# A nanobody against 5-carboxymethyl-2-hydroxymuconate isomerase

How does a small binder grip a surface where exposed hydrocarbon and bare backbone lie among charged side chains? Nonpolar groups gain from being covered, while charges pay for losing water unless they find a partner. That was the problem posed by this site on 5-carboxymethyl-2-hydroxymuconate isomerase.

Target sequence: MPHLSLEYSANLRGKVDFTELCLKLRDAVLGTGLFEIGAIRVRAFEASAWAVADALPENGFVDMSFRIGKGRSQEEKKRAGEAIFSTATNAMSRLLETQNFALSLEIREIESTLSWKKNAMHDRLRKQ

Starting nanobody sequence: QVQLVETGGGLVQPGGSLKLSCAASGSIFKIFLMGWYRQAPGKQRELVATMSNDGFSFSEDSVKGRFTISRDNAKNTVYLQMNSLKPEDTAVYYCNAYALGRYLKQYWGQGTQVTVSS

Predicted starting complex, target first:
């Protein structure tokens, strides 16, 4: 259920190790204590075409969308968002020191009656 | 290596209370999340409660308001205070811990039996 998606502009290749960032963000999501390990998914998607602000070639972005199930309080969701965002800002601090980078995060809840799941990793990870 | 040792299980009447303890020892410096799972006979192991390094706790809906997880960092120990116990709480309770790493390391205790019966 906790799915964190990153969309980023292709001009960030070589400036961010997105595989390593996904691993750090997975740890951040788990470390909130709000989500079970087997349910966590973090993934990044590269935008091959983009227009950011005044369209300078140096302008880039990372947009994050965190999709979760219902049942957490507003305070718990805010704490999760702060953990994710802090992890991202720390990992991309050099980009944030420039005048050409935008970083965002939003959290969205899924209706429980419109969610279908089969996940073998739960059984494996619960039985170790 | 991390070792987790649970204590505090036993037989109790409905409405009673128990306090479980889980002491962590060994290479504990990378542990960032500890918690409790339980497994009733013939059922899958399920999450009960978690405690983060930052001191935040979370409890599953079935036990919220009745079970409280807490931590003593000096002793590297987490506790599960179980109040208003019901027969459906009967299970083996397992302590669990996660340690930082690329391939997440997970540790389990041996389990402690909790039986709620009149």
């Amino acid at each position: 259920m906790p799915h964190l998606s990153l969309e980023y502009s292709a001009n960030l290749r070589g400036k961010v190790d997105f595989t390593e960032l996904c691993l750090k963000l997975r740890d951040a999501v788990l470390g909130t204590g709000l989500f079970e390990i087997g349910a966590i998914r973090v993934r990044a998607f590269e935008a091959s075409a983009w227009a950011v602000a005044d369209a300078l070639p140096e302008n880039g972005f990372v947009d994050m969308s965190f999709r979760i199930g219902k049942g957490r309080s507003q305070e718990e969701k805010k704490r999760a968002g702060e953990a994710i965002f802090s992890t991202a800002t720390n990992a991309m601090s050099r980009l944030l020191e420039t005048q050409n980078f935008a970083l965002s995060l939003e959290i969205r809840e899924i209706e429980s009656t419109l969610s279908w799941k089969k996940n073998a990793m739960h059984d494996r990870l619960r039985k170790q | 290596q991390v070792q987790l040792v649970e204590t505090g299980g036993g037989l109790v009447q409905p409405g009673g209370s128990l306090k479980l303890s889980c002491a962590a020892s060994g290479s504990i410096f990378k542990i960032f999340l500890m918690g409790w799972y339980r497994q009733a006979p013939g059922k899958q192991r399920e999450l009960v409660a978690t405690m983060s390094n930052d001191g935040f706790s979370f409890s599953e809906d079935s036990v919220k308001g009745r079970f409280t997880i807490s931590r003593d960092n000096a002793k590297n120990t987490v506790y599960l205070q179980m109040n208003s116990l019901k027969p459906e709480d009967t299970a083996v309770y397992y302590c669990n811990a996660y340690a930082l790493g690329r391939y997440l390391k997970q540790y389990w205790g041996q389990g402690t039996q909790v039986t709620v019966s009149s």

Residues are numbered sequentially along each chain, without an antibody numbering scheme. Every structure and outcome here was predicted by a model, and none was checked by experiment.

At the start, the binder's CDR1 and CDR3 covered the target's helical L30, CDR2 met the neighboring G33 and L34, and the framework reached E36 and the C-terminal tail. Each variant was built from and compared with the reference, meaning the best design up to that point.

## The helix around the target's L30

The calculation strongly disfavored the binder edits L33->S + R102->L. Binder L33 had covered the target's L30 and G33. Binder R102 had formed a salt bridge with E20, touched L23 and made a backbone hydrogen bond to R26. The variant had no reliable placement, and either the lost hydrocarbon or the lost charge could have been responsible.

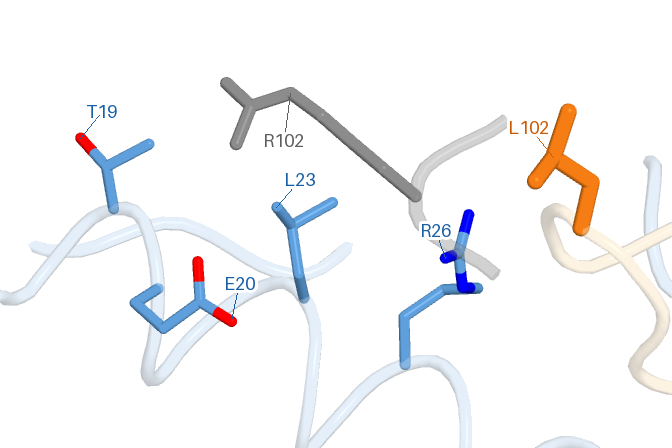
R102->L laid onto the earlier pose near target E20, L23 and R26, with the old side chain gray, the new one orange and target residues blue. In every panel, a dashed line is a polar contact in that particular model; the discussion ignores those that don't recur across predictions.

Y98->S + L104->N was also heavily disfavored. Both CDR3 residues had rested against the target's L30 and I37. Small polar groups make poor covers for such a patch, which may explain why no convincing complex emerged.

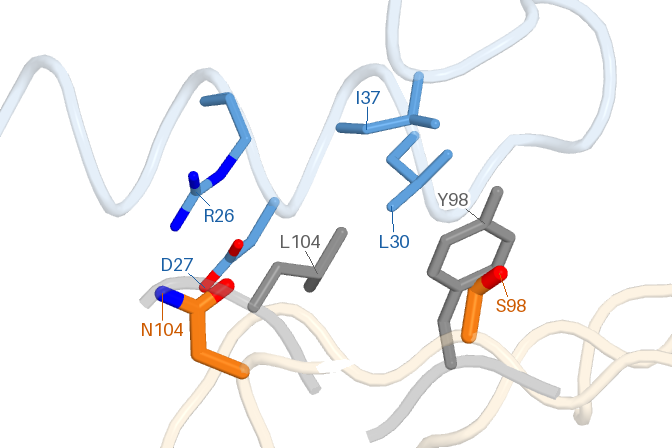
Y98->S + L104->N overlaid on the earlier pose beside target L30 and I37.

F32->Q + S52->D + R102->G fell far behind in the calculation, with its position uncertain. It gave up the binder ring over the target's L30 and G31, and the arginine paired with E20. It also put a charge where binder S52 had only grazed G31 and R79. These effects could not be separated.

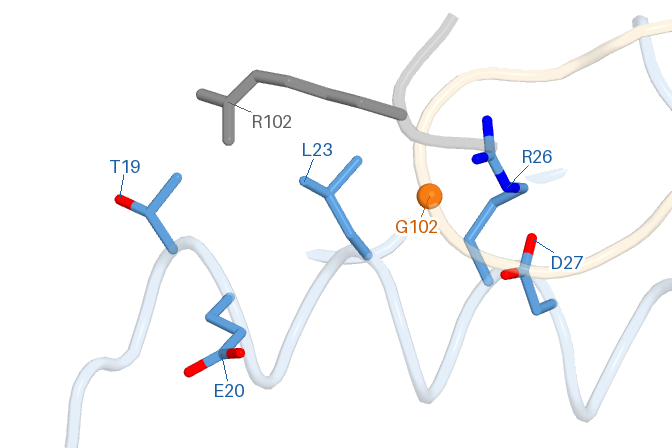
R102->G near target E20, L23 and R26.

F32->Y + F58->E was disfavored by a wide margin and yielded no dependable pose. The first edit merely added a hydroxyl to the ring over the target's L30. The second replaced the CDR2 ring on the target's L34 with a carboxylate, chemically the harsher change, though neither was tested alone.

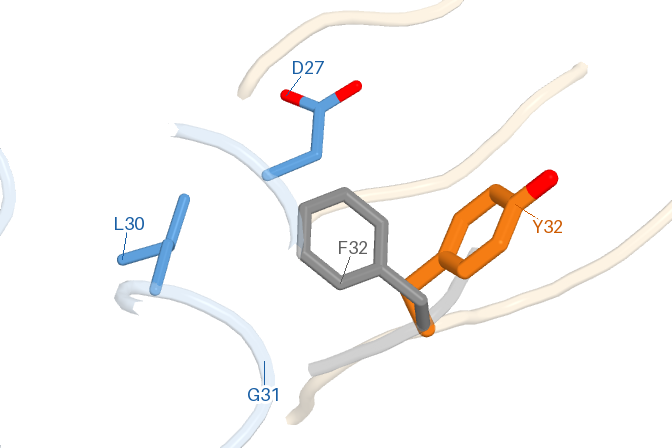
F32->Y superimposed on the earlier pose at target D27, L30 and G31.

The calculation came down hard against F32->N + L33->Y + S52->R. One binder contact with the target's L30 became polar, while the residues facing G31 and G33 at positions 52 and 33 grew. Glycines let a partner approach the backbone closely, so crowding was plausible, but the model gave no firm arrangement to inspect.

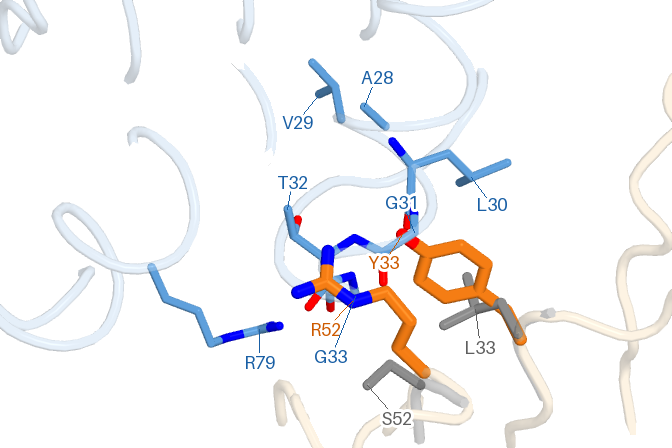
L33->Y + S52->R laid onto the earlier pose around target L30, G31, G33 and R79.

L33->F + G101->E + R102->F was strongly disfavored too, and could not be placed with confidence. It enlarged the binder residue against the target's L30 and G33 and removed the partner of E20. Binder G101 had hydrogen-bonded to R26 through its backbone, and glutamate may have restricted that turn of the loop.

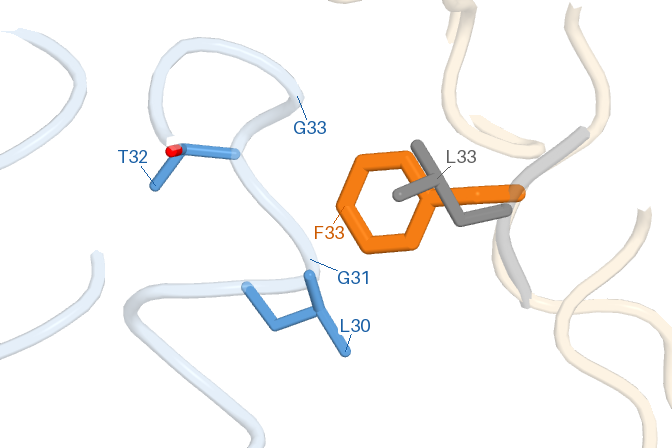
L33->F overlaid on the earlier pose beside target L30 and G33.

## The flanking contacts at the target's L34, E20 and R79

For F58->E + R102->N, the computed verdict was sharply negative. The binder lost its aromatic cover for the target's L34 and its charge opposite E20, and the docking became uncertain. Every replacement of R102 had fared badly, but always alongside other edits.

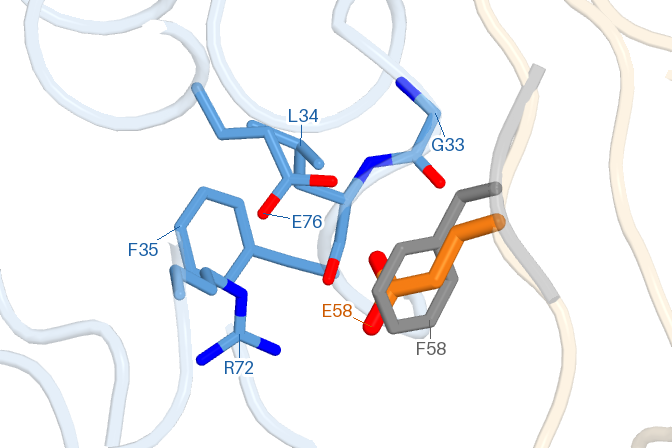
F58->E near target L34, R72 and E76.

F56->S + L100->V + L104->W was heavily disfavored by the calculation. Binder F56 had lain against the target's R79, L100 against D27, and L104 against L30 and I37. Shrinking the first two may have left gaps, and tryptophan may have been too bulky, but no trustworthy pose was available to tell.

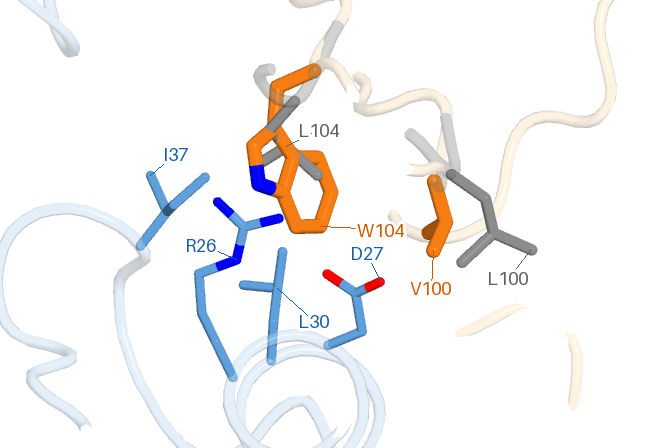
L100->V + L104->W beside target D27, L30 and I37.

L33->V + S52->A was favored by the calculation and became the reference. Binder V33 sat on the target's G31, where leucine had touched L30 and G33. Binder A52 still only brushed the target, now along G31 to G33 and at R79. Elsewhere, binder D54 gained a salt bridge with R79, F56 reached L34, and F58 reached E76. Compact side chains may have let CDR2 settle closer, although the credit belonged to the pair.

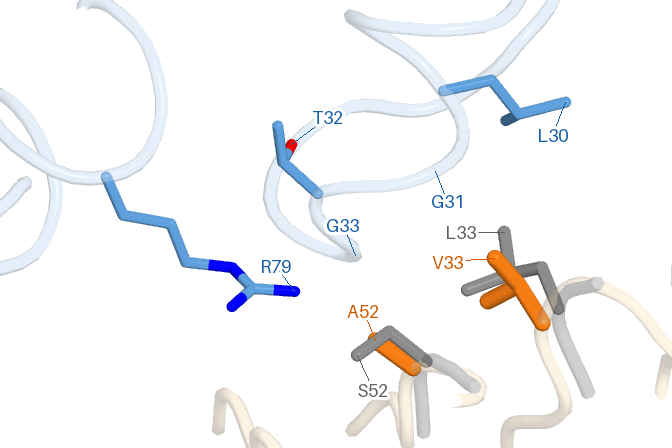
L33->V + S52->A facing target L30 through G33 and R79.

T50->Y + A52->D + F58->K was strongly disfavored against this reference and lacked a credible pose. Binder T50 had hydrogen-bonded to the backbone of the target's G33, a short-range contact that tyrosine would struggle to reproduce. The other edits put charges beside that backbone and on L34. Any benefit from the nearby target R79 or E76 was evidently insufficient.

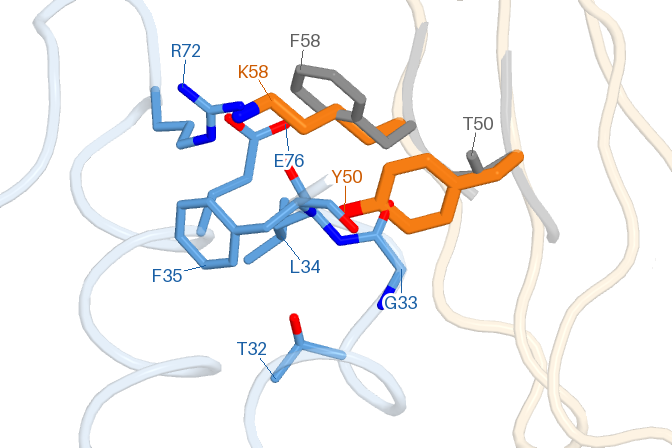
T50->Y + F58->K superimposed on the earlier pose near target G33, L34 and E76.

The calculation favored F32->I + F58->Y + Y98->R, and all three edits were carried forward. Binder I32 kept only L30 from the ring's contacts with the target's D27, L30 and G31. Binder Y58 preserved the packing on L34 and E76, while R98 kept I37, presumably through its hydrocarbon stem, and released L30. Binder G101 regained its backbone hydrogen bond to R26, and Y37 stopped packing against E36. These mixed changes did not clearly explain the gain.

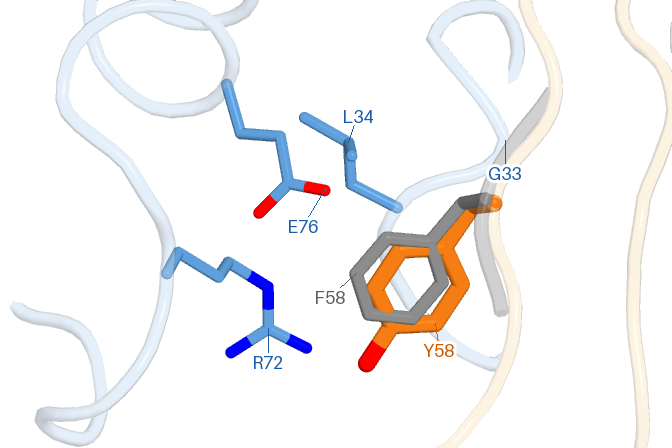
F58->Y against target L34 and E76.

Y58->E + L104->E was disfavored by a large margin, with no settled complex. Binder Y58 had covered the target's L34 and E76, and L104 had covered R26, L30 and I37. Both glutamates would have faced hydrocarbon, and the one at 58 another acid as well, probably an expensive arrangement.

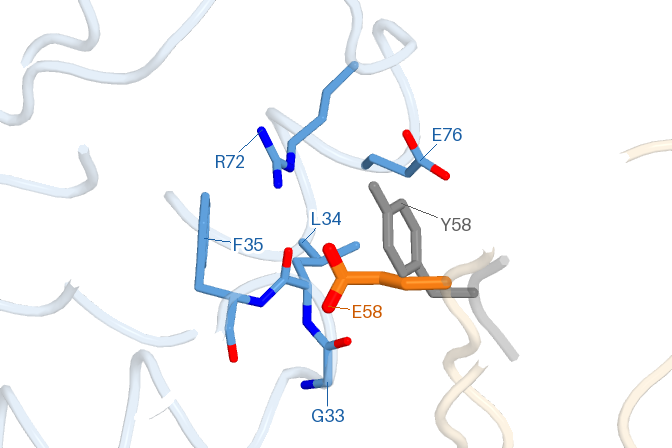
Y58->E laid onto the earlier pose near target L34, R72 and E76.

## The patch at the target's I37

S57->P + R98->L was favored by the calculation and took over as the reference. Binder L98 packed on the target's I37 as arginine had, without bringing a charge to it, and binder Y37 recovered its packing on E36. Position 57 had no lasting target contact before or after. Proline may have stiffened CDR2, so the gain could not be assigned to leucine alone.

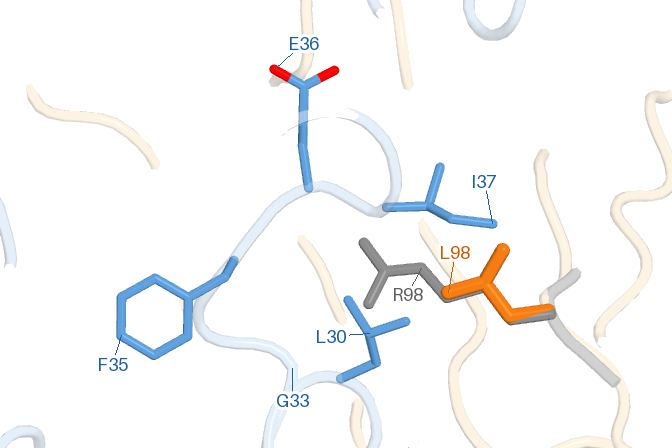
R98->L beside target E36 and I37.

L98->F + L100->M + L104->F was disfavored, though not drastically. Both new binder rings added the target's L30 to the contacts the leucines had made, but M100 only skimmed D27. Binder V33 shifted from G31 and G33 onto L30. More covering of L30 thus brought no net benefit, perhaps because it displaced the fit along the glycines.

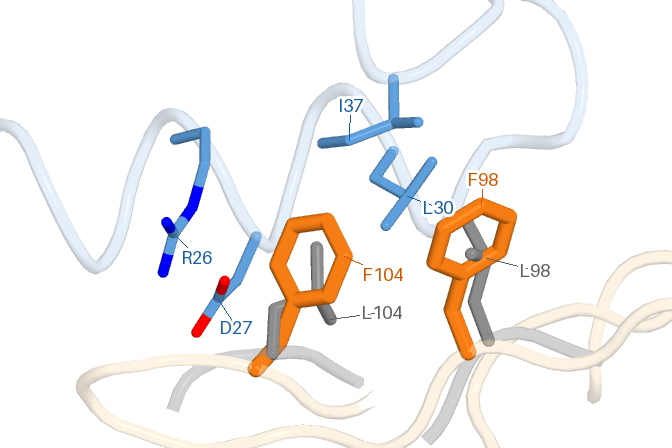
L98->F + L104->F around target R26, L30 and I37.

The calculation strongly disfavored I32->V + T50->E + L104->F. Binder I32, by then resting on the target's G31, was shortened, and the residue on R26 and I37 was enlarged. Glutamate replaced the hydroxyl that had bonded to the G33 backbone. No reliable pose survived, and since F104 had allowed one in the preceding variant, suspicion leaned toward the other edits.

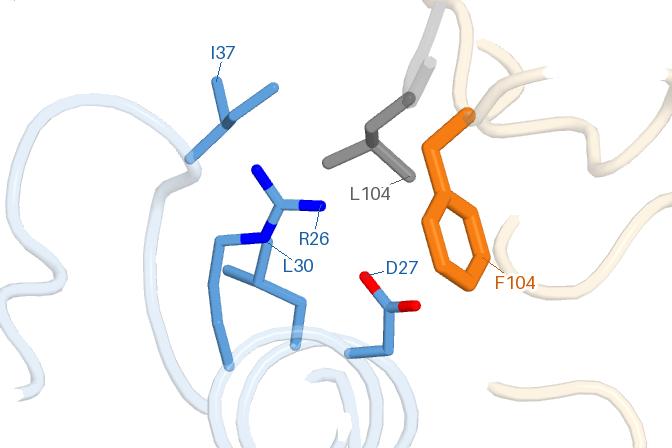
L104->F overlaid on the earlier pose near target R26, L30 and I37.

## The helix carrying the target's R79

F56->P + L98->E came out far below the reference in the calculation, its placement unresolved. Binder F56 had spread across the target's E75, E76 and R79, a span that proline could hardly cover. Glutamate at 98 put a charge against the target's I37 without a long stem like arginine's. Either could have been costly.

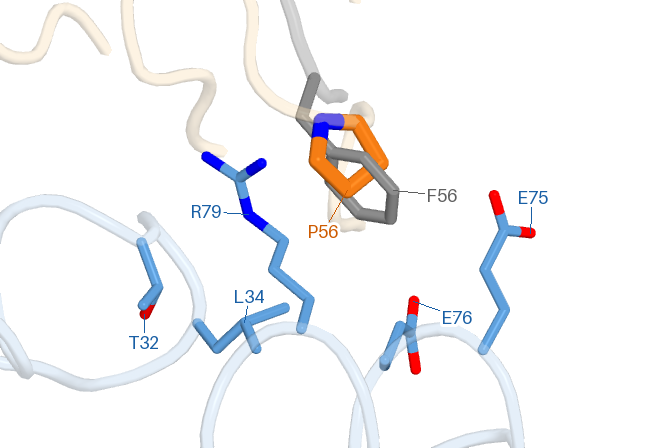
F56->P superimposed on the earlier pose at target E75, E76 and R79.

D54->N + F56->W + L100->N was heavily disfavored, and here the modelled contacts showed what changed. Neutral binder N54 lost the salt bridge to the target's R79. Binder W56 kept R79 but left E75 and E76, and N100 scarcely reached D27. Binder V33 again slid from the glycines onto L30. Even chemically similar replacements apparently failed to preserve the fit.

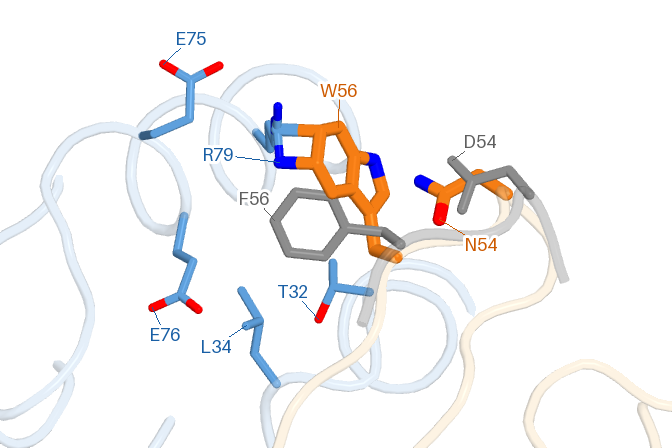
D54->N + F56->W near target E75, E76 and R79.

## What this target wants

The best design overall carried F32->I + L33->V + S52->A + S57->P + F58->Y + Y98->L. The calculation favored it strongly over the start and predicted its interface with confidence.

Final nanobody sequence: QVQLVETGGGLVQPGGSLKLSCAASGSIFKIIVMGWYRQAPGKQRELVATMANDGFPYSEDSVKGRFTISRDNAKNTVYLQMNSLKPEDTAVYYCNALALGRYLKQYWGQGTQVTVSS

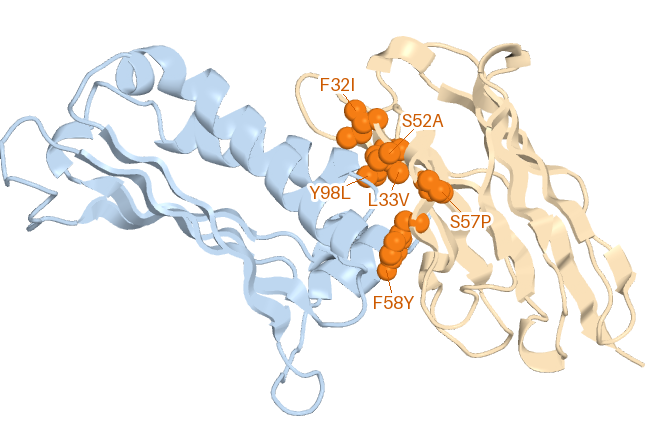
The final complex, with the target pale blue, the binder pale orange and side chains that differ from the start as orange spheres.

Because edits always came in groups, these preferences were inferred from combinations. Along the target's G31 to G33, the predictions favored compact binder residues: I32, V33 and A52, with T50 hydrogen-bonding to the backbone. They favored leucines at binder 98 and 104 over the target's I37, and at 100 against D27. In CDR2, they favored D54 paired with the target's R79, F56 across E75, E76 and R79, and an aromatic residue at 58 over L34.

The unedited framework completed the modelled interface. Binder Y37 and L47 met the target's E36, while Q44, R45, W108 and G109, joined by CDR3's Q106, held the tail from D123 to Q128.

The predictions went against variants with a charge at binder 52 or 58, an acid at 50, 98 or 104, or extra bulk at 33, 50 or 104. Replacing R102 never helped, although it made no steady contact in the final model. Above all, the predictions favored a close fit along the target's glycines, with modestly sized hydrocarbon over I37 and an acid facing R79.